# Mutating a minibinder against a bacterial CinA C-terminal domain

The site on this bacterial CinA C-terminal domain-containing protein posed a mixed chemical problem: an exposed strand edge needed hydrogen-bond partners, while nearby hydrocarbon side chains lay among charged ones. All structures and outcomes here were computed, not measured.

Target: MSKATIPEIHKAATMAVIVVTGGGAQAVADLLAVPGASRTVLEALVPYSDTSLTEFLGASPAQAVSIETAAALAQAAYRRATTLREHDAVPVIGLACTATLVTDRPKKGDHRAHIGLSTKEWTRVYSLTLRKGARDRQAEERLVSDLLLRICAEGCGVRPEGSLPLLPNEHVAIDER

Starting binder: MRIIFGNEGLTPEELEAYRRVVFPDAFYRITADELRRRFPDEDTHVVPADMFRRMLAAYRAERAR

The predicted pose of the binder on its target:
Amino acid sequence: MSKATIPEIHKAATMAVIVVTGGGAQAVADLLAVPGASRTVLEALVPYSDTSLTEFLGASPAQAVSIETAAALAQAAYRRATTLREHDAVPVIGLACTATLVTDRPKKGDHRAHIGLSTKEWTRVYSLTLRKGARDRQAEERLVSDLLLRICAEGCGVRPEGSLPLLPNEHVAIDER
Amino acid sequence: MRIIFGNEGLTPEELEAYRRVVFPDAFYRITADELRRRFPDEDTHVVPADMFRRMLAAYRAERAR
């Protein structure tokens, strides 16, 4: 993620509730580390336990890491943002990430991330399936967080700069509505 | 609508373009509009390399205006 993009996100005056679990927490830290974050971040949450995730959603998801859960998290984050903004004219988004990344032992399923973006008009989920074994945990977290920052920029009307260093056959999928 | 952007068969230069453009809203919308026009009865699409090249060219033309 270009260092110049986060200052532009803060200047855009769109505010966000951001919810991350399983991956993407570095994006929250990156946003908060740049002066002006109070113009962007209404609230950031890491509902990491199953109980916390269920309480945030108001229901137990069938799968914690799925397109459906990412959409539900983004929509809940959007609704939260509408209650936290100071007045109705402030544009807000809900931004969410749920992910399965490198752990201390191999898993059967893919390493993957689903990032939800919810606006007044639509909800979209960006999905990335990662090549297992190509990166350590820190590198997978960095990649997912860079994607989350790019999607945050899009939600704020800011064109992100730079390149997301995807490997061959690391596909991107987008689901809307 | 679900769009899967495949990257099999891209040259290294095209893969770098993929890394920059598959997430911007403008690229998504150009691609989604073309898919709705060409395949109005389908809800899930895989975009192969040749379509990616055409959408990339269209996207760049839009940005150059």

Residues numbered above 65 belong to the target, and the rest to the binder. Each candidate was compared with the template, the best design up to that point.

## I3R and R19Y

Carrying I3R and R19Y, the binder was predicted to interact far more weakly than the template. Ile3 had paired backbones with target Ile174, while Arg19 had gripped the loop at Leu164 and Leu166. No reliable pose emerged to show which mutation mattered.

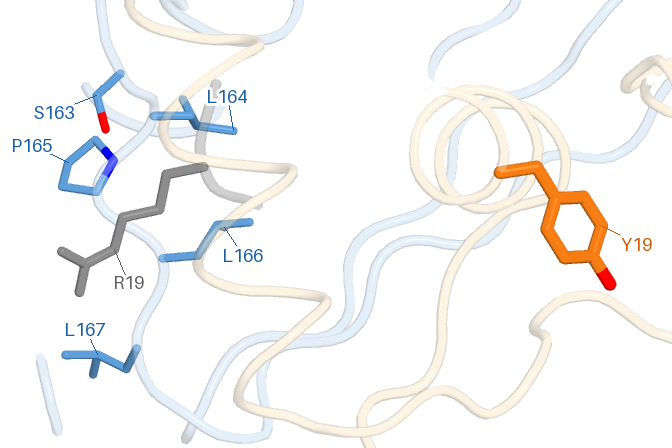
R19Y overlaid on the template's pose near target Leu164 and Leu166, with the old side chain gray, the new orange and target residues blue. Only one of the repeated predictions is pictured each time, with dashes for its possible hydrogen bonds; the text goes by what most predictions agree on, which may be fewer bonds.

## R2Y and E8Q

R2Y and E8Q rendered the binder far less potent in the prediction, leaving its placement uncertain. Neutral tyrosine could not reproduce Arg2's salt bridge to target Asp175, a plausible cost. Glu8 had only grazed Asn169 and His171.

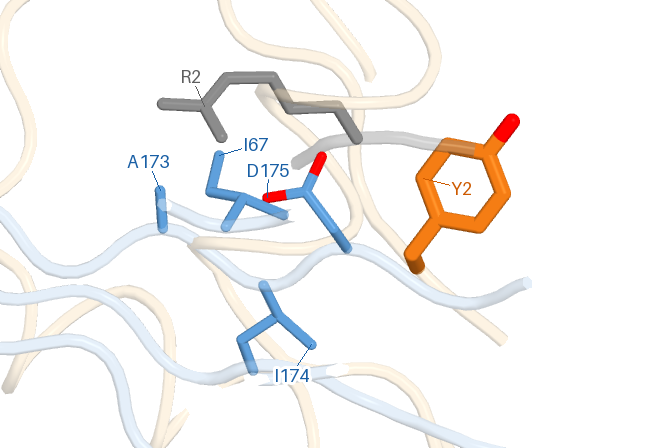
R2Y overlaid on the template's pose near target Asp175.

## I3M and R19K

I3M and R19K were predicted to reduce affinity sharply, with no dependable pose. Methionine stayed hydrophobic and lysine positive, so those properties together did not suffice at the target's strand and loop.

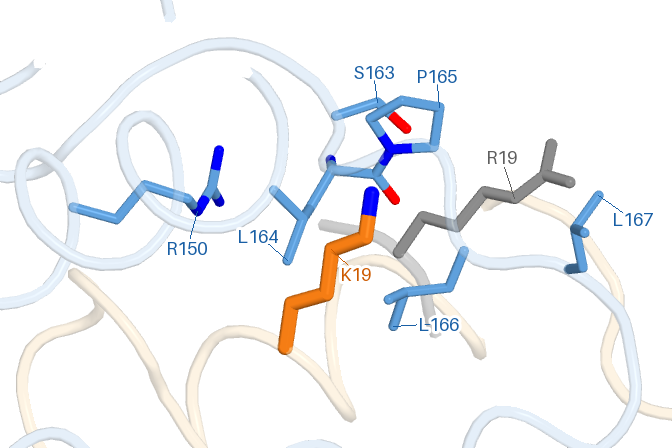
R19K overlaid on the template's pose near target Leu164 and Leu166.

## V22L and F23E

With V22L and F23E, predicted binding worsened. Leu22 still rested on target Val172. Phe23 had nestled among Leu147, Ile151, Leu164 and Val172; glutamate kept only Leu147 of these and formed a salt bridge with Arg150. That probably repaid too little of the lost hydrophobic burial.

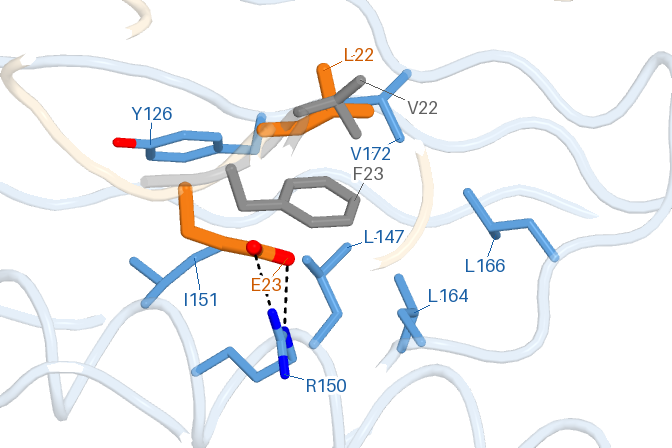
F23E and V22L near target Leu147, Arg150 and Val172.

## G6L and Y59D

Our model estimated that G6L and Y59D greatly diminished binding, and it found no trustworthy pose. Gly6 had merely brushed target His171, and Tyr59 had no lasting target contact. The contacts did not explain the loss; the binder's fold may have suffered.

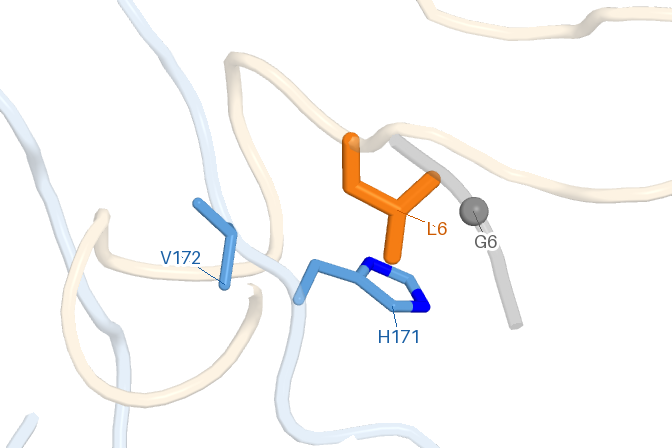
G6L overlaid on the template's pose near target His171.

## I3D and N7H

I3D and N7H made for a far worse predicted binder, without a credible pose. Asn7 had hydrogen-bonded to the target backbone at Asn169 and Glu170, a geometry histidine might not match. Aspartate, a poor strand former, may also have unsettled pairing with Ile174.

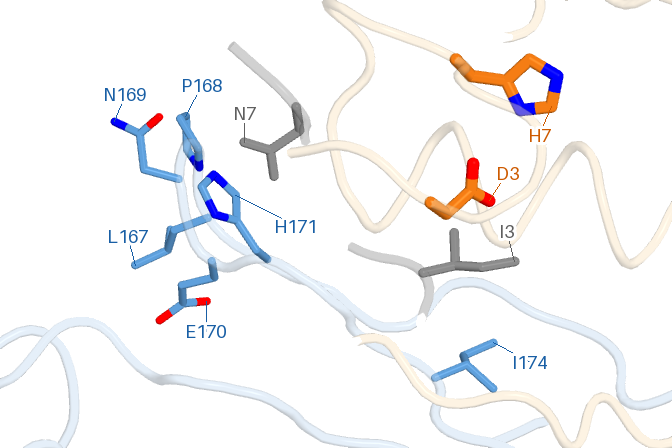
N7H and I3D overlaid on the template's pose near target Asn169, Glu170 and Ile174.

## I4L and F5S

Carrying I4L and F5S, the binder formed a much weaker modelled interaction and could not be placed reliably. Ile4 had only skimmed the target strand. Phe5 had paired with Val172 and covered Ile174, which small, polar serine was unlikely to shield.

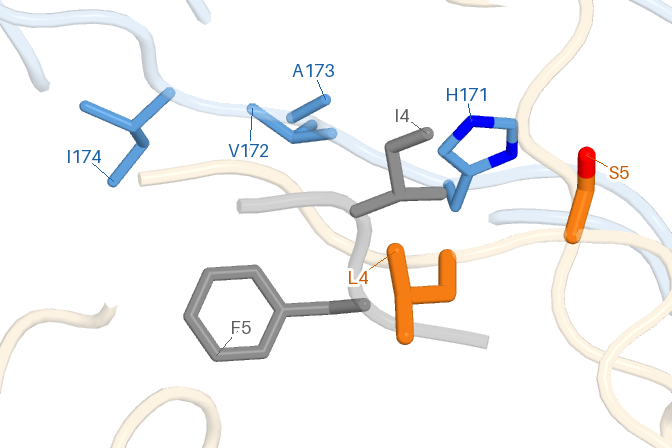
I4L and F5S near target Val172 and Ile174.

## E8H and F23Y

E8H and F23Y left the binder far less potent by prediction, with its pose unresolved. Glu8 had been peripheral, whereas tyrosine added a hydroxyl to the ring lying among target Leu147, Ile151 and Leu164. Burying that polar group may have been costly.

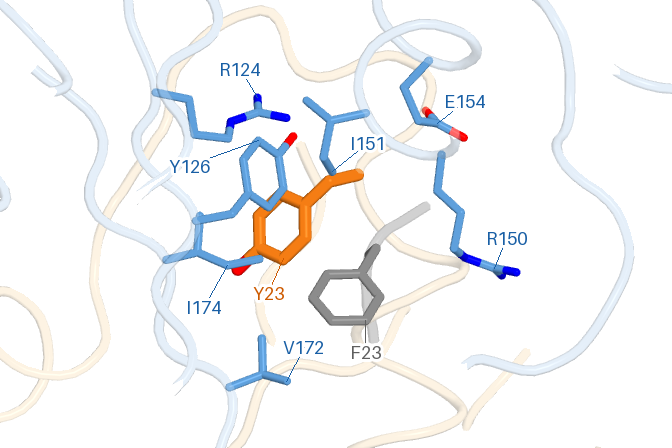
F23Y overlaid on the template's pose near target Ile151 and Val172.

## E16L and D25V

E16L and D25V were predicted to cut affinity steeply. Leu16 lost glutamate's hydrogen bond to target Ser163. Val25 kept a backbone bond to Glu154 and removed the charge repulsion there, but forfeited the salt bridge to Arg124. The lost polar partnerships apparently outweighed that relief.

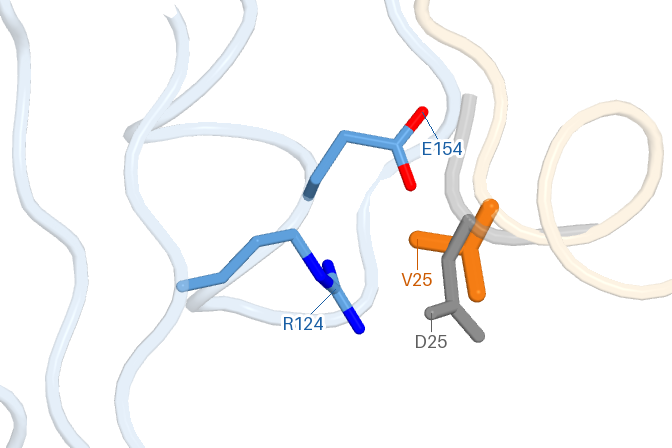
D25V near target Arg124 and Glu154.

## I3Y and E8K

With I3Y and E8K, computed binding worsened greatly, and no firm pose remained. Ile3 had bonded to target Ile174 through backbone alone, and Glu8 had scarcely touched the target, so the contacts offered no clear explanation.

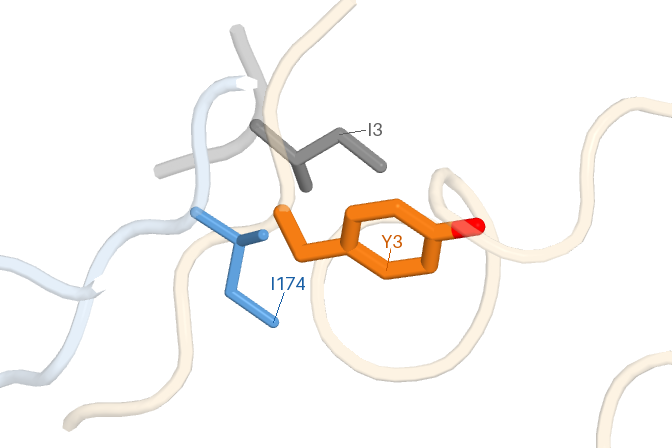
I3Y near target Ile174.

## I3F and Y28D

Our model estimated that I3F and Y28D severely diminished binding, giving no secure pose. Tyr28 had lain against target Arg124, Ile174 and Glu176, hydrogen-bonding to the last. Aspartate lacked that ring and might repel Glu176, although I3F could also have contributed.

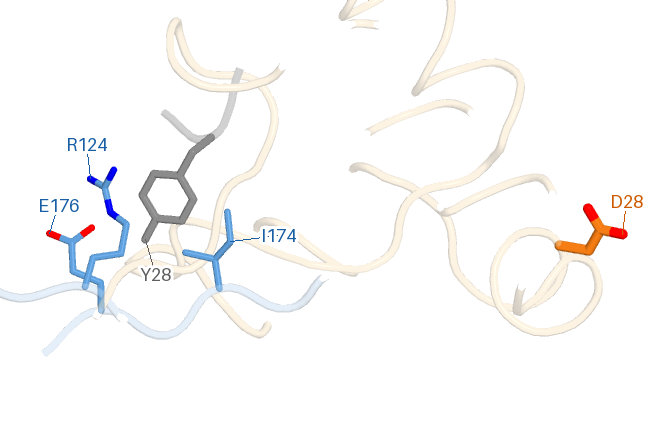
Y28D overlaid on the template's pose near target Arg124, Ile174 and Glu176.

## Y18W and P24A

Y18W and P24A made for a better predicted binder. Tyr18 had touched target Leu166 and hydrogen-bonded to Val172's backbone; tryptophan gave up that bond but packed against both residues. Phe23 also gained Leu128 and Leu166, while Ala24, like proline, only grazed Glu154. Broader hydrophobic cover probably helped, though neither mutation was tested alone. This candidate became the template.

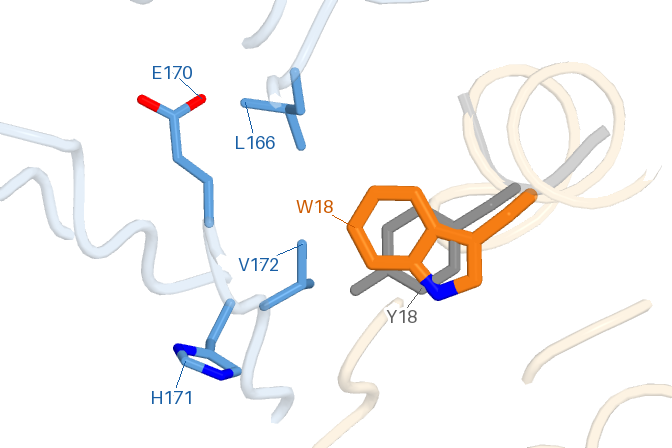
Y18W near target Leu166 and Val172.

## N7E and A24K

Carrying N7E and A24K, the binder had a weaker predicted interaction than the template. Asn7 had bonded to the target backbone at Leu167, Asn169 and Glu170; glutamate, lacking a side-chain donor, kept only the Asn169 bond. Lys24 reached Glu154 and Pro160 but brought positive charge near Arg150. Either change could have hurt.

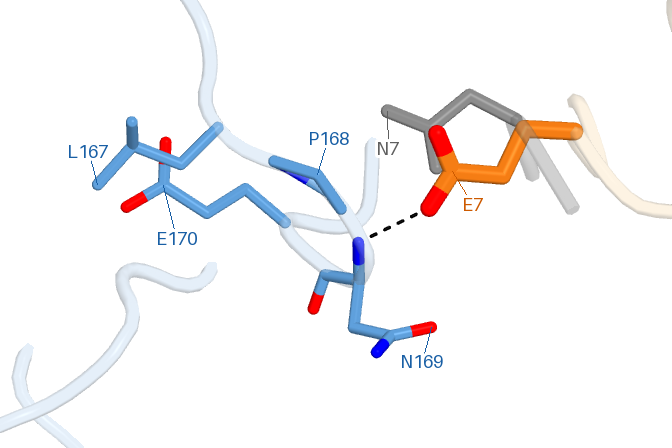
N7E near target Leu167, Asn169 and Glu170.

## I3W and E8L

I3W and E8L rendered the modelled binder far less potent. Trp3 retained the backbone bond to target Ile174. Leu8 touched Asn169 but lost the hydrogen bond to His171 that Glu8 made in this template, a small change for so large a decline.

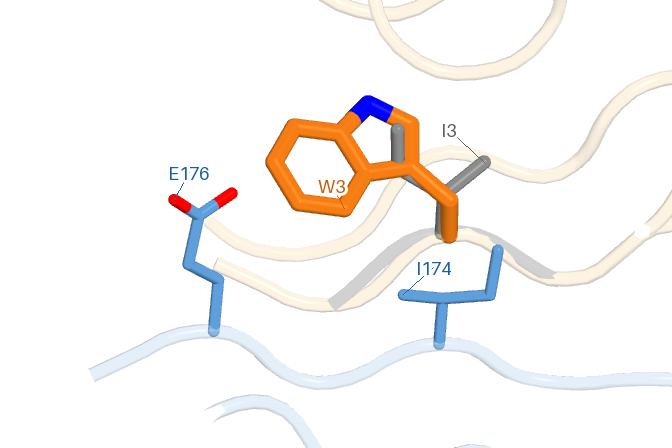
I3W near target Ile174.

## E8Y and R19M

E8Y and R19M were predicted to reduce affinity. Tyr8 made no persistent target contact, losing the His171 bond. Met19 packed along target Leu164, Pro165 and Leu166 but lacked arginine's hydrogen bond to the Leu166 backbone, suggesting that packing could not replace these polar links.

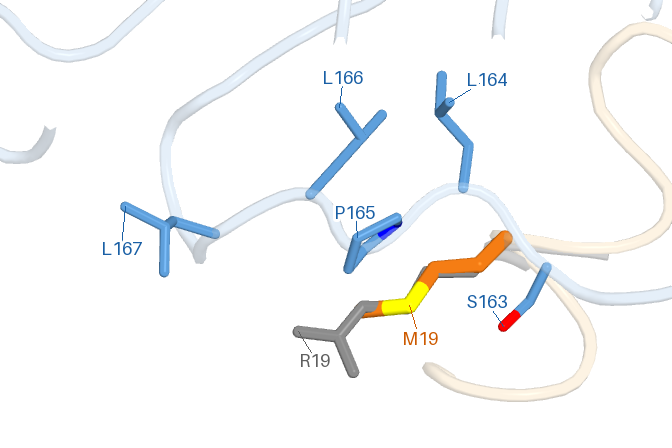
R19M near target Leu164, Pro165 and Leu166.

## I3Y and E16N

With I3Y and E16N, predicted binding worsened. Tyr3 maintained the pairing with target Ile174, but Asn16, shorter than glutamate, no longer bonded to Ser163. As with leucine at this position, losing that bond may have contributed.

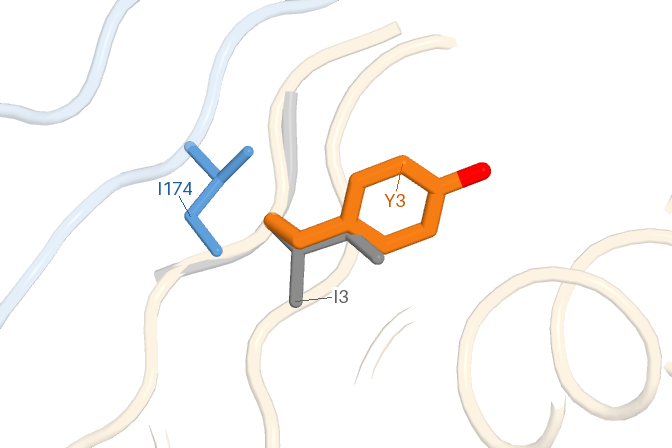
I3Y near target Ile174.

## L15F and P48D

Our model estimated that L15F and P48D boosted binding. Leu15 had packed only on target Pro168, whereas phenylalanine spanned Leu166, Leu167 and Pro168. Phe5 gained packing on Val172 and Ile174, although Arg19 released Leu164. Position 48 stayed out of steady target contact, making the ring the likelier, though unproven, cause. This candidate became the template.

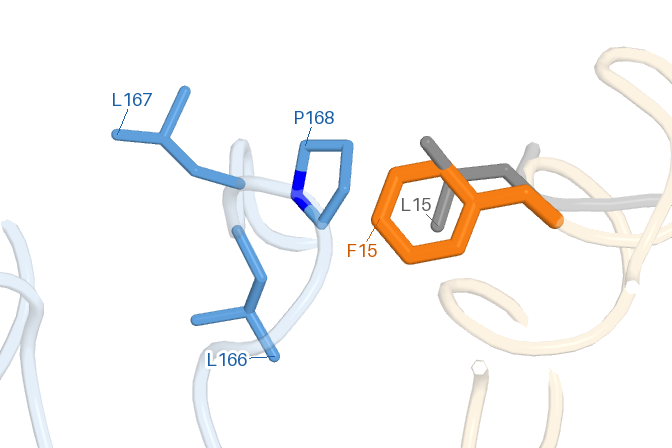
L15F near target Leu166, Leu167 and Pro168.

## F5Y and W18F

F5Y and W18F made for an essentially unchanged predicted binder. Both rings still contacted target Val172, but Tyr5 lost Ile174 and Phe18 lost Leu166. Phe23 gained Tyr126, perhaps compensating. The template was retained.

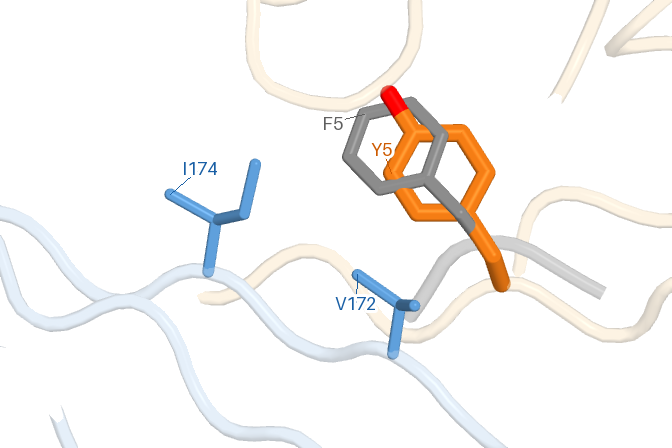
F5Y near target Val172 and Ile174.

## The final design

The best design carried L15F, Y18W, P24A and P48D. It was predicted to bind far better than the start, with a confidently modelled interface.

Final binder: MRIIFGNEGLTPEEFEAWRRVVFADAFYRITADELRRRFPDEDTHVVDADMFRRMLAAYRAERAR

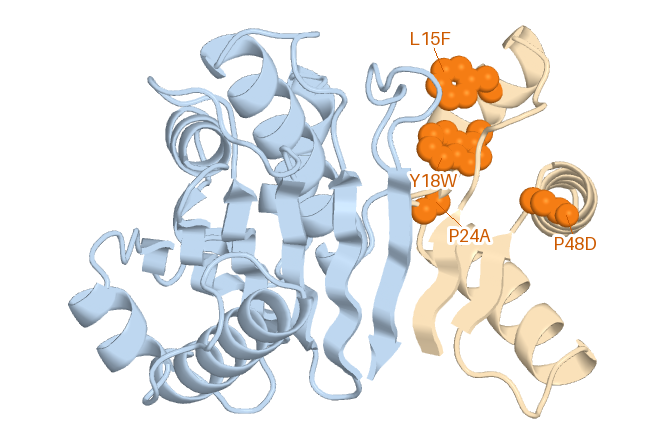
The final complex, with the target pale blue, the binder pale orange and the mutated side chains as orange spheres.

## What the predictions favored

The favored binder paired the backbone of Met1, Ile3 and Phe5 with target Glu176, Ile174 and Val172. Aromatic side chains at binder positions 5, 15, 18 and 23 covered the hydrophobic surface: Phe15 lay on the Leu166–Pro168 loop, rings at 5 and 18 met Val172, and Phe23 sat among Leu147, Ile151 and Leu164.

Around this core, the predictions favored specific polar partners: Arg2 for target Asp175, Asn7 and Arg19 for the loop backbone, Glu16 for Ser163, Asp25 for Arg124, and Tyr28 for Glu176.

They argued against polar groups at 23, a small polar residue at 5, and removing those polar partners. Every candidate that replaced Ile3 or Glu8 also fared worse, despite their sparse side-chain contacts with the target. Because mutations always came in pairs, each single-position preference remained an inference.